Nanobody variants against a bacterial reactive intermediate/imine deaminase

Target sequence: MSAKQPIHGAGVPASPIGRCNAPAIRAGDFVFLSAQSSTDAGGRIVPDTLEAEMARAFANIERILSAAGAGLSDVVQLRAYLDDPADLAEFNRLYPRFVSEPYPARTTLTGCLAGVVRFSADVVAYAPRASSER

Starting nanobody, numbered sequentially rather than by an antibody scheme: QVQLVESGGGLVQPGRSLRLSCAASGYIRNYLQAAWYRQAPGKQRELVASIIIGVFTEYADSVKGRFTISRDNGKNTVYLQMNSLKPEDTAVYYCNVGFGLYWGQGTQVTVSS

This is the structural model for those sequences.
Amino acid sequence: MSAKQPIHGAGVPASPIGRCNAPAIRAGDFVFLSAQSSTDAGGRIVPDTLEAEMARAFANIERILSAAGAGLSDVVQLRAYLDDPADLAEFNRLYPRFVSEPYPARTTLTGCLAGVVRFSADVVAYAPRASSER
Amino acid sequence: QVQLVESGGGLVQPGRSLRLSCAASGYIRNYLQAAWYRQAPGKQRELVASIIIGVFTEYADSVKGRFTISRDNGKNTVYLQMNSLKPEDTAVYYCNVGFGLYWGQGTQVTVSS
Repeated sequence: MSAKQPIHGAGVPASPIGRCNAPAIRAGDFVFLSAQSSTDAGGRIVPDTLEAEMARAFANIERILSAAGAGLSDVVQLRAYLDDPADLAEFNRLYPRFVSEPYPARTTLTGCLAGVVRFSADVVAYAPRASSER
Repeated sequence: QVQLVESGGGLVQPGRSLRLSCAASGYIRNYLQAAWYRQAPGKQRELVASIIIGVFTEYADSVKGRFTISRDNGKNTVYLQMNSLKPEDTAVYYCNVGFGLYWGQGTQVTVSS
């Protein structure tokens, strides 16, 4: 019996790479998400403003968490990735629109997305299952 | 755990308007996505409108230009303004948040002479 359980469900975004990574893995009470970006349902990159890319990325995160029975309020750790360090101030101003108190522990990295997207993020959620679910 | 309760449905004549409300027992600000779905008898439930953080909206082609989704985090409520109603809009309308994480019980909208 594997301690790692992939998260599946309708609306979970396709991986841009296909089969090399899972959108999310549950291990016990925690759900670990692969980084999400501004992608559509087919996994295609949708370039846009920082705010719009953040909105689509966080919507993808929320969609994956919902498949695990969780929401953004269950996120305990978030890693934010910004392509352009100049976006850091705007990112910090926009961020509270997408997460709420108590805020997750956060690491922010810049200069790291090779011009592919402006924003990406991964999260860990604390989402204990009800006792009747295993 | 969030409970969602829809209201504002009813029987109206074609061409008239209705405004649906979806009141939440929990804090809807915690959910980026809110949406309205509908289900007519004998048909599958379909997305009507979706809104992300109060700004980014999507609509079914059949309702574009007639329906407007909005949300008021201060009143903890999601709305659907339905204008120029047609008999084809007859359905039970369901509110959800969090991409299907929580659903309401539905409210009936009937558009008939």

All structures and effects on binding described here were computed, and none has been tested by experiment.

1. Gly98 to Ser and Phe99 to Gln, both in the binder's CDR3, made predicted binding weaker, and the starting design remained the incumbent. Phe99 had lain against Ala59, Glu62 and Arg63 on a target helix. Gln99 still packed on the latter two, and the new side chains hydrogen-bonded to Glu62 and the Ala59 backbone. These bonds may have been poor compensation for the aromatic ring, and the binder's Arg29 also lost its bond to the target's Pro96 backbone.

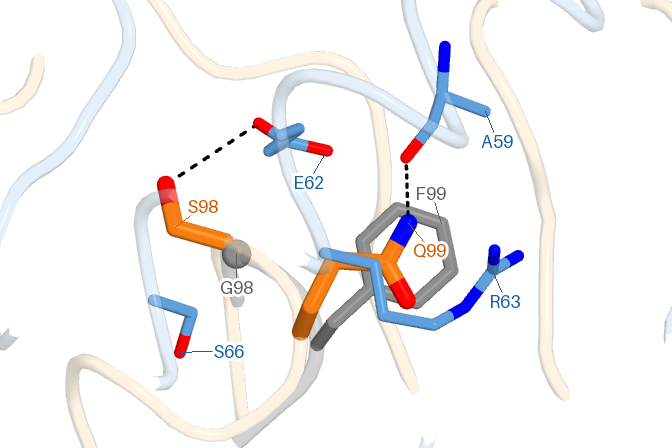
Gly98 to Ser and Phe99 to Gln beside Ala59, Glu62, Arg63 and Ser66, with old side chains in gray, new ones in orange and target residues in blue. Throughout, dashed lines are the polar contacts of just the one model drawn; the text follows the consensus of the predictions, so the two can differ.

2. Phe99 to Leu had a strongly negative predicted effect. The complex could not be modelled reliably, leaving no new contacts to examine. Leucine is also hydrophobic, so I infer that the broad, flat ring matters in covering the target's Ala59 and the aliphatic parts of Glu62 and Arg63.

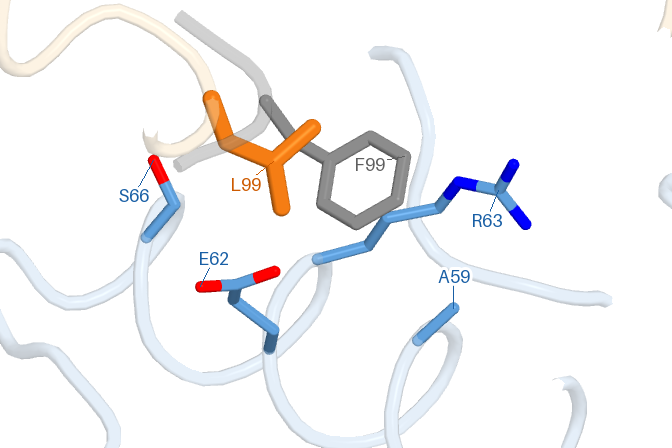
Phe99 to Leu with target residues Ala59, Glu62, Arg63 and Ser66.

3. With Gly98 to Arg and Gly100 to Thr in CDR3, the variant ranked far lower. Its placement on the target was uncertain. Gly98 had made a backbone hydrogen bond to the target's Ser66, which Gly100 only grazed. Larger residues may crowd this close approach or restrict the loop's shape, though the two replacements cannot be judged separately.

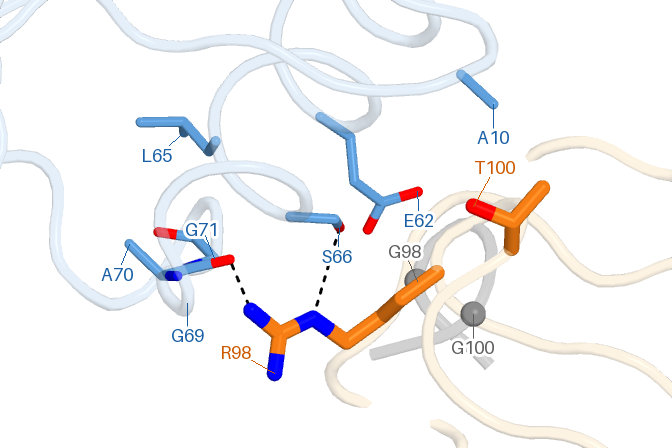
Gly98 to Arg and Gly100 to Thr near target residues Glu62, Leu65, Ser66 and Gly69 to Gly71.

4. Val55 to Ile in CDR2, together with Leu101 to Arg in CDR3, gave stronger predicted binding, and this variant became the incumbent. Val55 had scarcely reached the target's Arg97, whereas Ile55 packed against Glu51. Arg101 kept leucine's packing on the target's Gly69 and Ala70 and added hydrogen bonds to their backbone, although the Ser66 contacts dropped away in this model. Arginine's long donor side chain suits the exposed carbonyls of such a loop. The binder's Ile53 and Phe56 also gained packing, on Arg97 and Arg56 respectively, so either end of the interface could have supplied the gain.

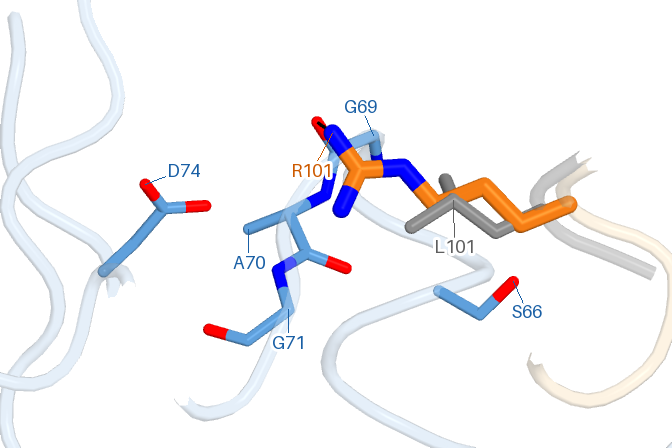
Leu101 to Arg beside target residues Ser66, Gly69, Ala70, Gly71 and Asp74.

5. Arg29 to Gln in CDR1 and Ile53 to Pro in CDR2 were predicted to be very harmful. Arg29 had bonded to the target's Pro96 backbone and Ile53 had rested on Arg97 and Phe98, but neither new residue held a lasting contact. The binder's Ile52 also came off Ala59, and its Phe56 off Ala52 and Arg56. Glutamine may lack the reach, while proline may have distorted CDR2.

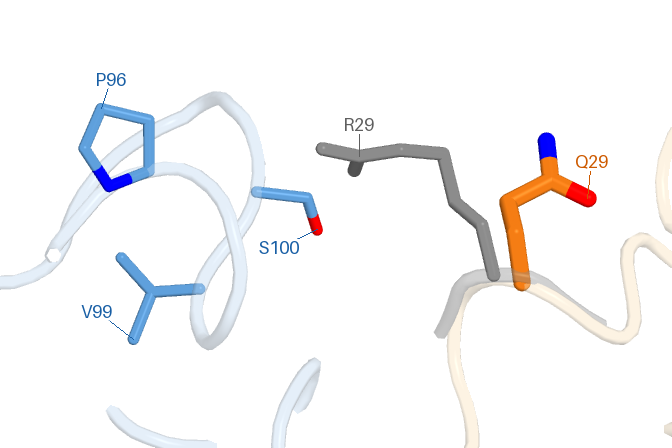
Arg29 to Gln with target residues Pro96, Val99 and Ser100.

6. After Leu32 to Pro in CDR1 and Arg101 to Glu in CDR3, the modelled interaction got much weaker. No dependable binding mode emerged. Leu32 had nestled among the target's Phe58, Glu62, Leu72 and Phe98, with a backbone hydrogen bond to Glu62. Proline has neither leucine's reach nor an amide hydrogen, and glutamate cannot donate to the loop carbonyls as arginine can. Either loss might have sufficed.

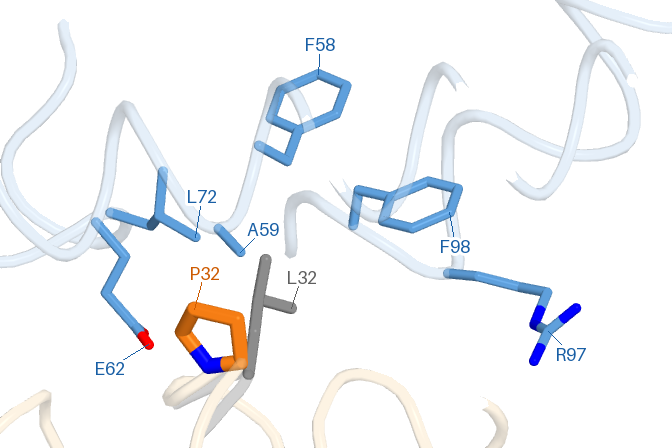
Leu32 to Pro, laid onto the earlier design's pose, among target residues Phe58, Ala59, Glu62, Leu72, Arg97 and Phe98.

7. The variant carrying Gln33 to Glu and Ala34 to Val, at the end of CDR1, ranked higher and took over as the incumbent. The contacts do not explain why. Glu33 made the same backbone hydrogen bond to the target's Glu62 as glutamine had, and position 34 had no persistent contact before or after. An effect on the binder's own loop structure is possible.

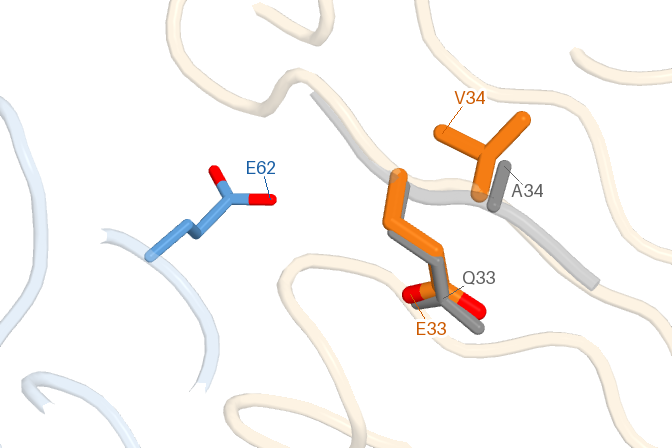
Gln33 to Glu and Ala34 to Val with the target's Glu62.

8. For Glu33 to Lys in CDR1 with Ile55 to Lys in CDR2, the predicted effect was negative. Lys33 kept the backbone bond to the target's Glu62. Lys55 retained the packing on Glu51 and added a salt bridge to it, but also brought positive charge close to the target's Arg97, which may have offset the attraction. Meanwhile the binder's Arg29 and Asn30 lost their hydrogen bonds to the target's Pro96 and Ser100.

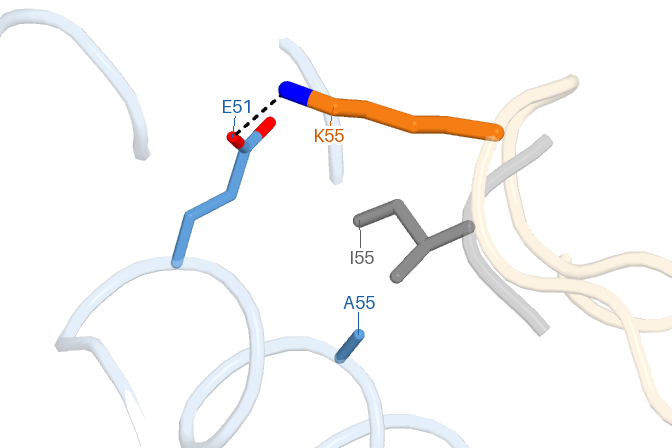
Ile55 to Lys beside target residues Glu51 and Ala55.

9. Arg29 to Ile in CDR1 and Phe56 to Tyr in CDR2 left predicted binding much weaker. The model gave no trustworthy arrangement of the two proteins. Isoleucine cannot reproduce arginine's side-chain bonds around the target's Pro96 and Ser100. Phe56 had covered the target's Ala52, Ala55 and Arg56, where an added hydroxyl might lack room or a partner, but tyrosine was not tested alone.

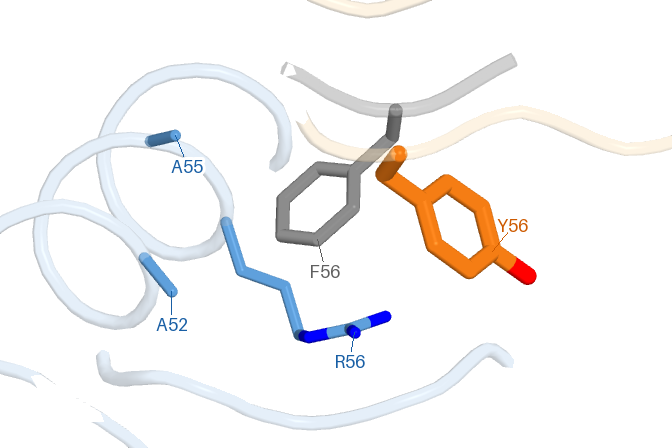
Phe56 to Tyr with target residues Ala52, Ala55 and Arg56.

10. Ile52 to Met, in CDR2, ranked far below the incumbent. Isoleucine had packed on the target's Ala59, and with methionine the binder could not be placed with confidence. That is a large response for a modest contact. The compact, branched side chain may also brace CDR2 in a way that flexible methionine does not.

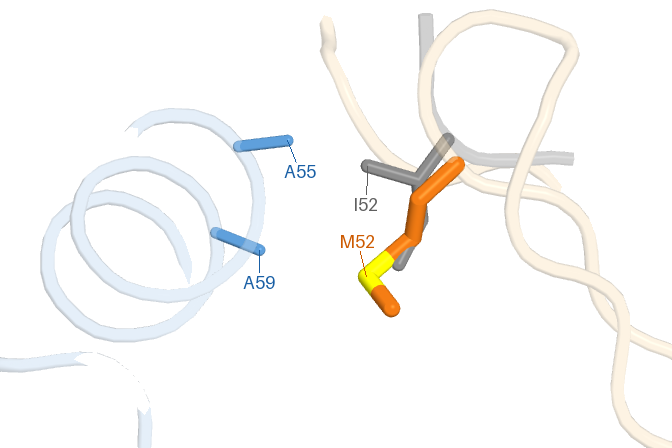
Ile52 to Met beside target residues Ala55 and Ala59.

11. Gly54 to Asp, also in CDR2, was predicted to be helpful and was carried forward in the new incumbent. Glycine had made no regular contact, while aspartate formed a salt bridge with the target's Arg97. The binder's Ile53 gave up its packing on that arginine, and Ile55 gained packing on Phe98. As this was the only replacement, the gain belongs to Asp54, most plausibly through charge pairing at a previously unused position.

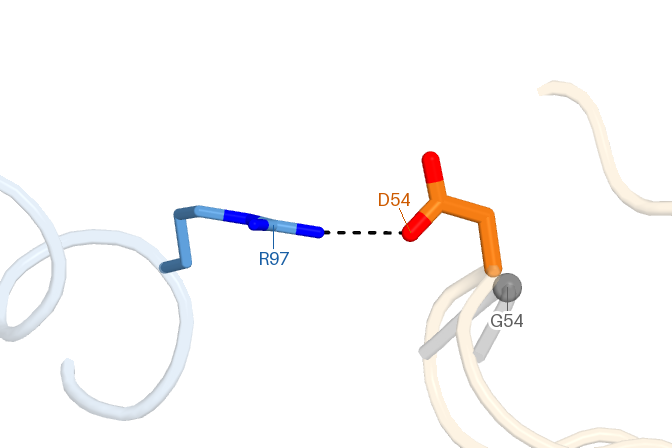
Gly54 to Asp with the target's Arg97.

12. Combining Leu32 to Phe in CDR1 with Phe56 to Asp in CDR2 made the modelled interaction far weaker. There was no credible complex to inspect. Phenylalanine may be too bulky for the space leucine filled among the target's Phe58, Leu72 and Phe98. Aspartate would put a charge over the methyl groups of Ala52 and Ala55, an unpromising setting even with the target's Arg56 nearby.

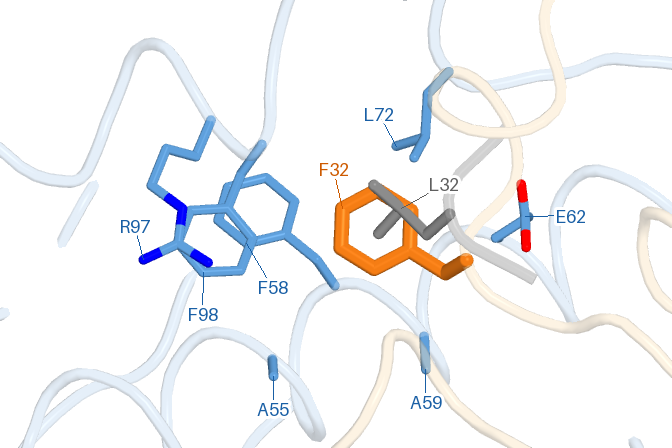
Leu32 to Phe among target residues Ala55, Phe58, Ala59, Glu62, Leu72, Arg97 and Phe98.

13. Phe99 to Arg in CDR3 was predicted to do considerable harm. Of the ring's packing partners on the target, only Arg63 remained, now close to a like charge. The binder's Glu33 gained a salt bridge with Arg63, but Arg29 and Asn30 lost their hydrogen bonds and Ile55 left the target's Phe98. Repulsion probably contributed, although the results with glutamine and leucine suggest that losing the ring is costly in itself.

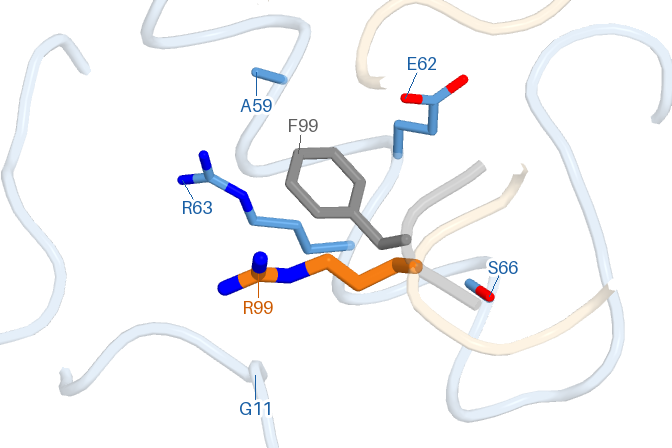
Phe99 to Arg with target residues Gly11, Ala59, Glu62, Arg63 and Ser66.

14. Asn30 to Gly in CDR1 weakened predicted binding. Asparagine had hydrogen-bonded to the target's Ser100, whereas glycine merely brushed Glu62 and Leu72. The neighbouring Arg29 also lost its bond to the target's Pro96 backbone, suggesting that Asn30 both makes its own contact and helps position the loop.

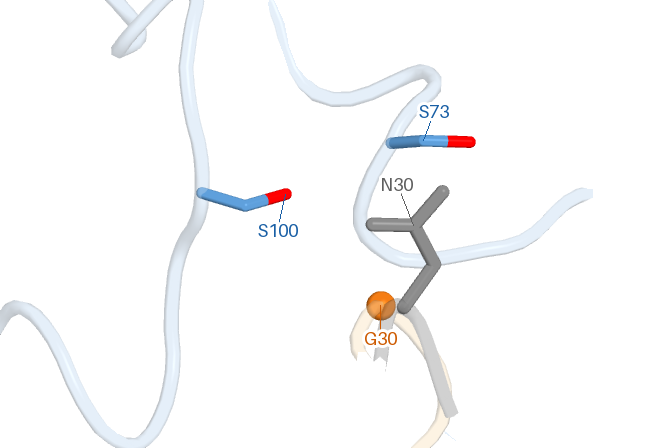
Asn30 to Gly with target residues Ser73 and Ser100.

15. With Arg29 to Ser in CDR1 and Phe56 to Ile in CDR2, the variant ranked lower. Serine did not maintain arginine's contact with the target's Pro96. Ile56 stayed on the target's Ala55 and Arg56 but no longer covered Ala52. The binder's Ile52, Ile53 and Ile55 picked up packing on Ala55, Arg97 and Ala52 respectively, so CDR2 may have partly adjusted to the smaller hydrophobic residue.

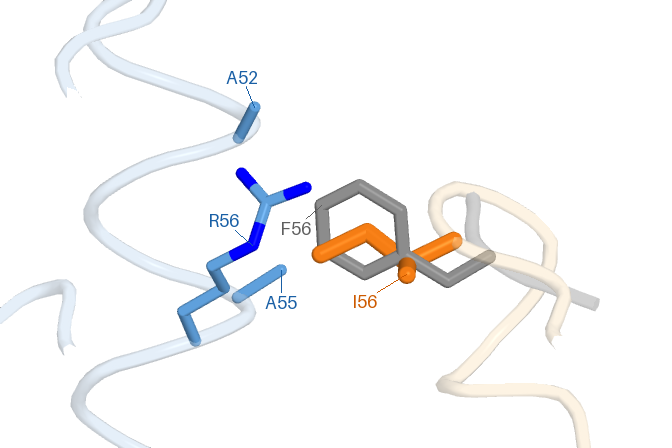
Phe56 to Ile beside target residues Ala52, Ala55 and Arg56.

16. Asn30 to Ser in CDR1 plus Ile55 to Thr in CDR2 had a large negative predicted effect. Ser30 only skimmed the target's Ser100, without the hydrogen bond. Ile55 had spanned the target's Glu51, Ala55 and Phe98, but the smaller, more polar threonine packed on Ala55 alone. Both side chains appear too short for their sites.

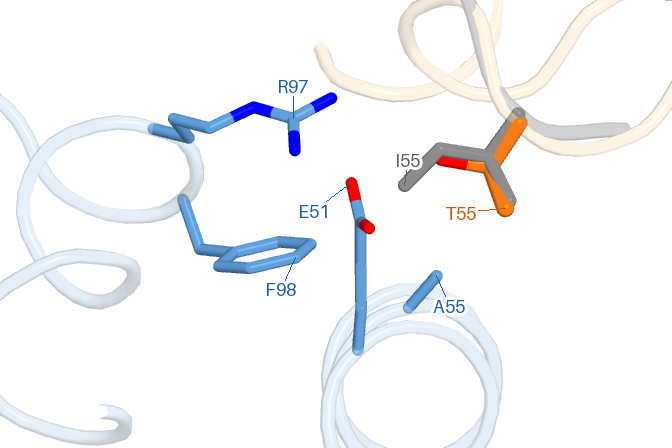
Ile55 to Thr with target residues Glu51, Ala55, Arg97 and Phe98.

17. Predicted binding was far weaker with Arg29 to Pro and Glu33 to Leu, both in CDR1. Proline lost the bond to the target's Pro96 and made only glancing contact with Ser73, while Leu33 preserved the backbone bond to Glu62. The binder's Asn30 now packed on the target's Leu72 and Val99 and bonded to the backbone of Ser100 instead, and Ile55 lost Phe98. This looks like a rearranged loop whose new contacts did not repay the old.

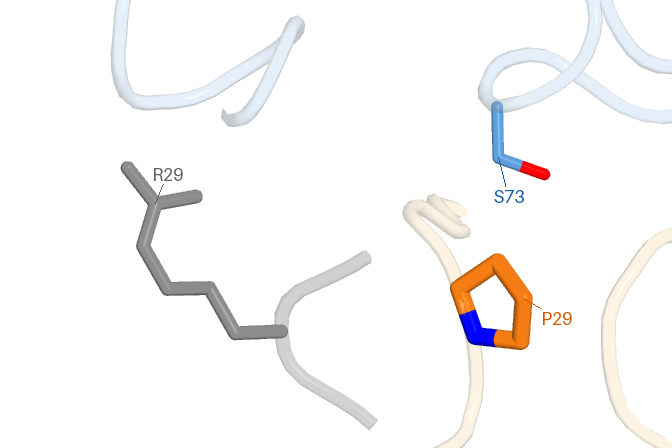
Arg29 to Pro near the target's Ser73, with the old binder laid onto the new pose.

18. Gly98 to Asp in CDR3 made the modelled interaction much weaker. The binder's position was too uncertain to assign contacts. Glycine had bonded through its backbone to the target's Ser66, and a carboxylate here would probably lie near the target's Glu62. Since the variants with serine and arginine also ranked lower, albeit alongside other replacements, limited room or a need for glycine's flexibility may matter as well as charge.

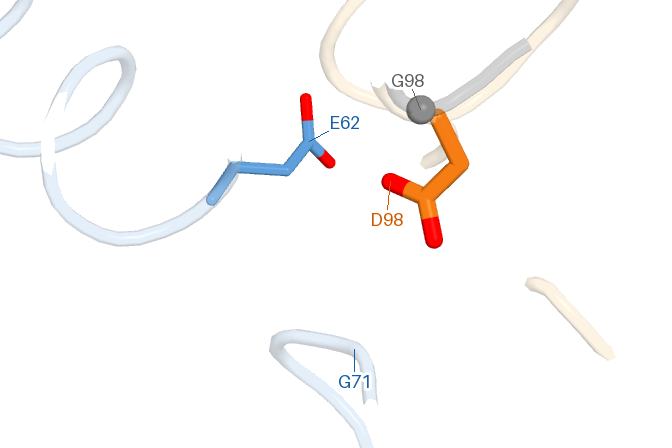
Gly98 to Asp, laid onto the earlier design's pose, with target residues Glu62 and Gly71.

The best design overall was variant 11, which ranked far above the start and had a confidently predicted interface. It carried Gln33 to Glu, Ala34 to Val, Gly54 to Asp, Val55 to Ile and Leu101 to Arg.

Final nanobody: QVQLVESGGGLVQPGRSLRLSCAASGYIRNYLEVAWYRQAPGKQRELVASIIIDIFTEYADSVKGRFTISRDNGKNTVYLQMNSLKPEDTAVYYCNVGFGRYWGQGTQVTVSS

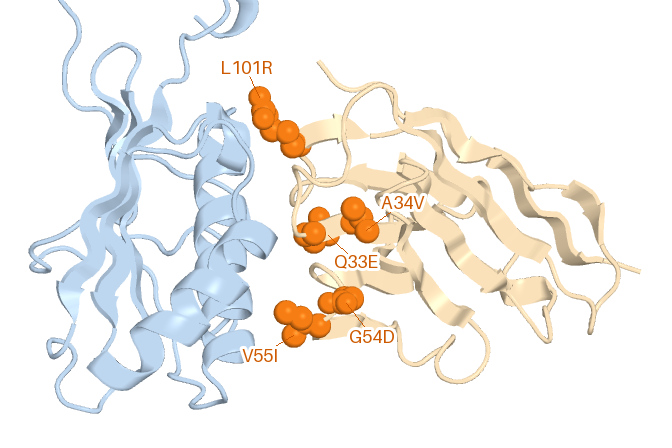
The final complex, with the target in pale blue, the binder in pale orange and side chains that differ from the start as orange spheres.

Against this target, the predictions favor well-fitted hydrophobic side chains along the helix running from Glu51 to Ser66 and beside Phe98. On the binder, that means leucine at 32, isoleucine at 52, 53 and 55, and phenylalanine at 56 and 99. The evidence is most direct at 52 and 99, where even hydrophobic replacements did badly on their own. Backbone bonds from binder positions 32 and 33 to the target's Glu62, and from 98 and 99 to Ser66, complete this core, with glycine preferred at 98.

Around the edges, the models favor an acid at binder position 54 facing the target's Arg97, asparagine at 30 for Ser100, and long hydrogen-bond donors at 29 and 101 for the backbone of Pro96 and of Gly69 and Ala70. The two arginines were never tested in isolation, nor were Glu33 and Val34, whose joint benefit remains unexplained. The predictions argue against positive charge beside the target's Arg63 or Arg97, an acid at binder position 98, prolines in the contacting loops, and trading established packing for an extra polar bond.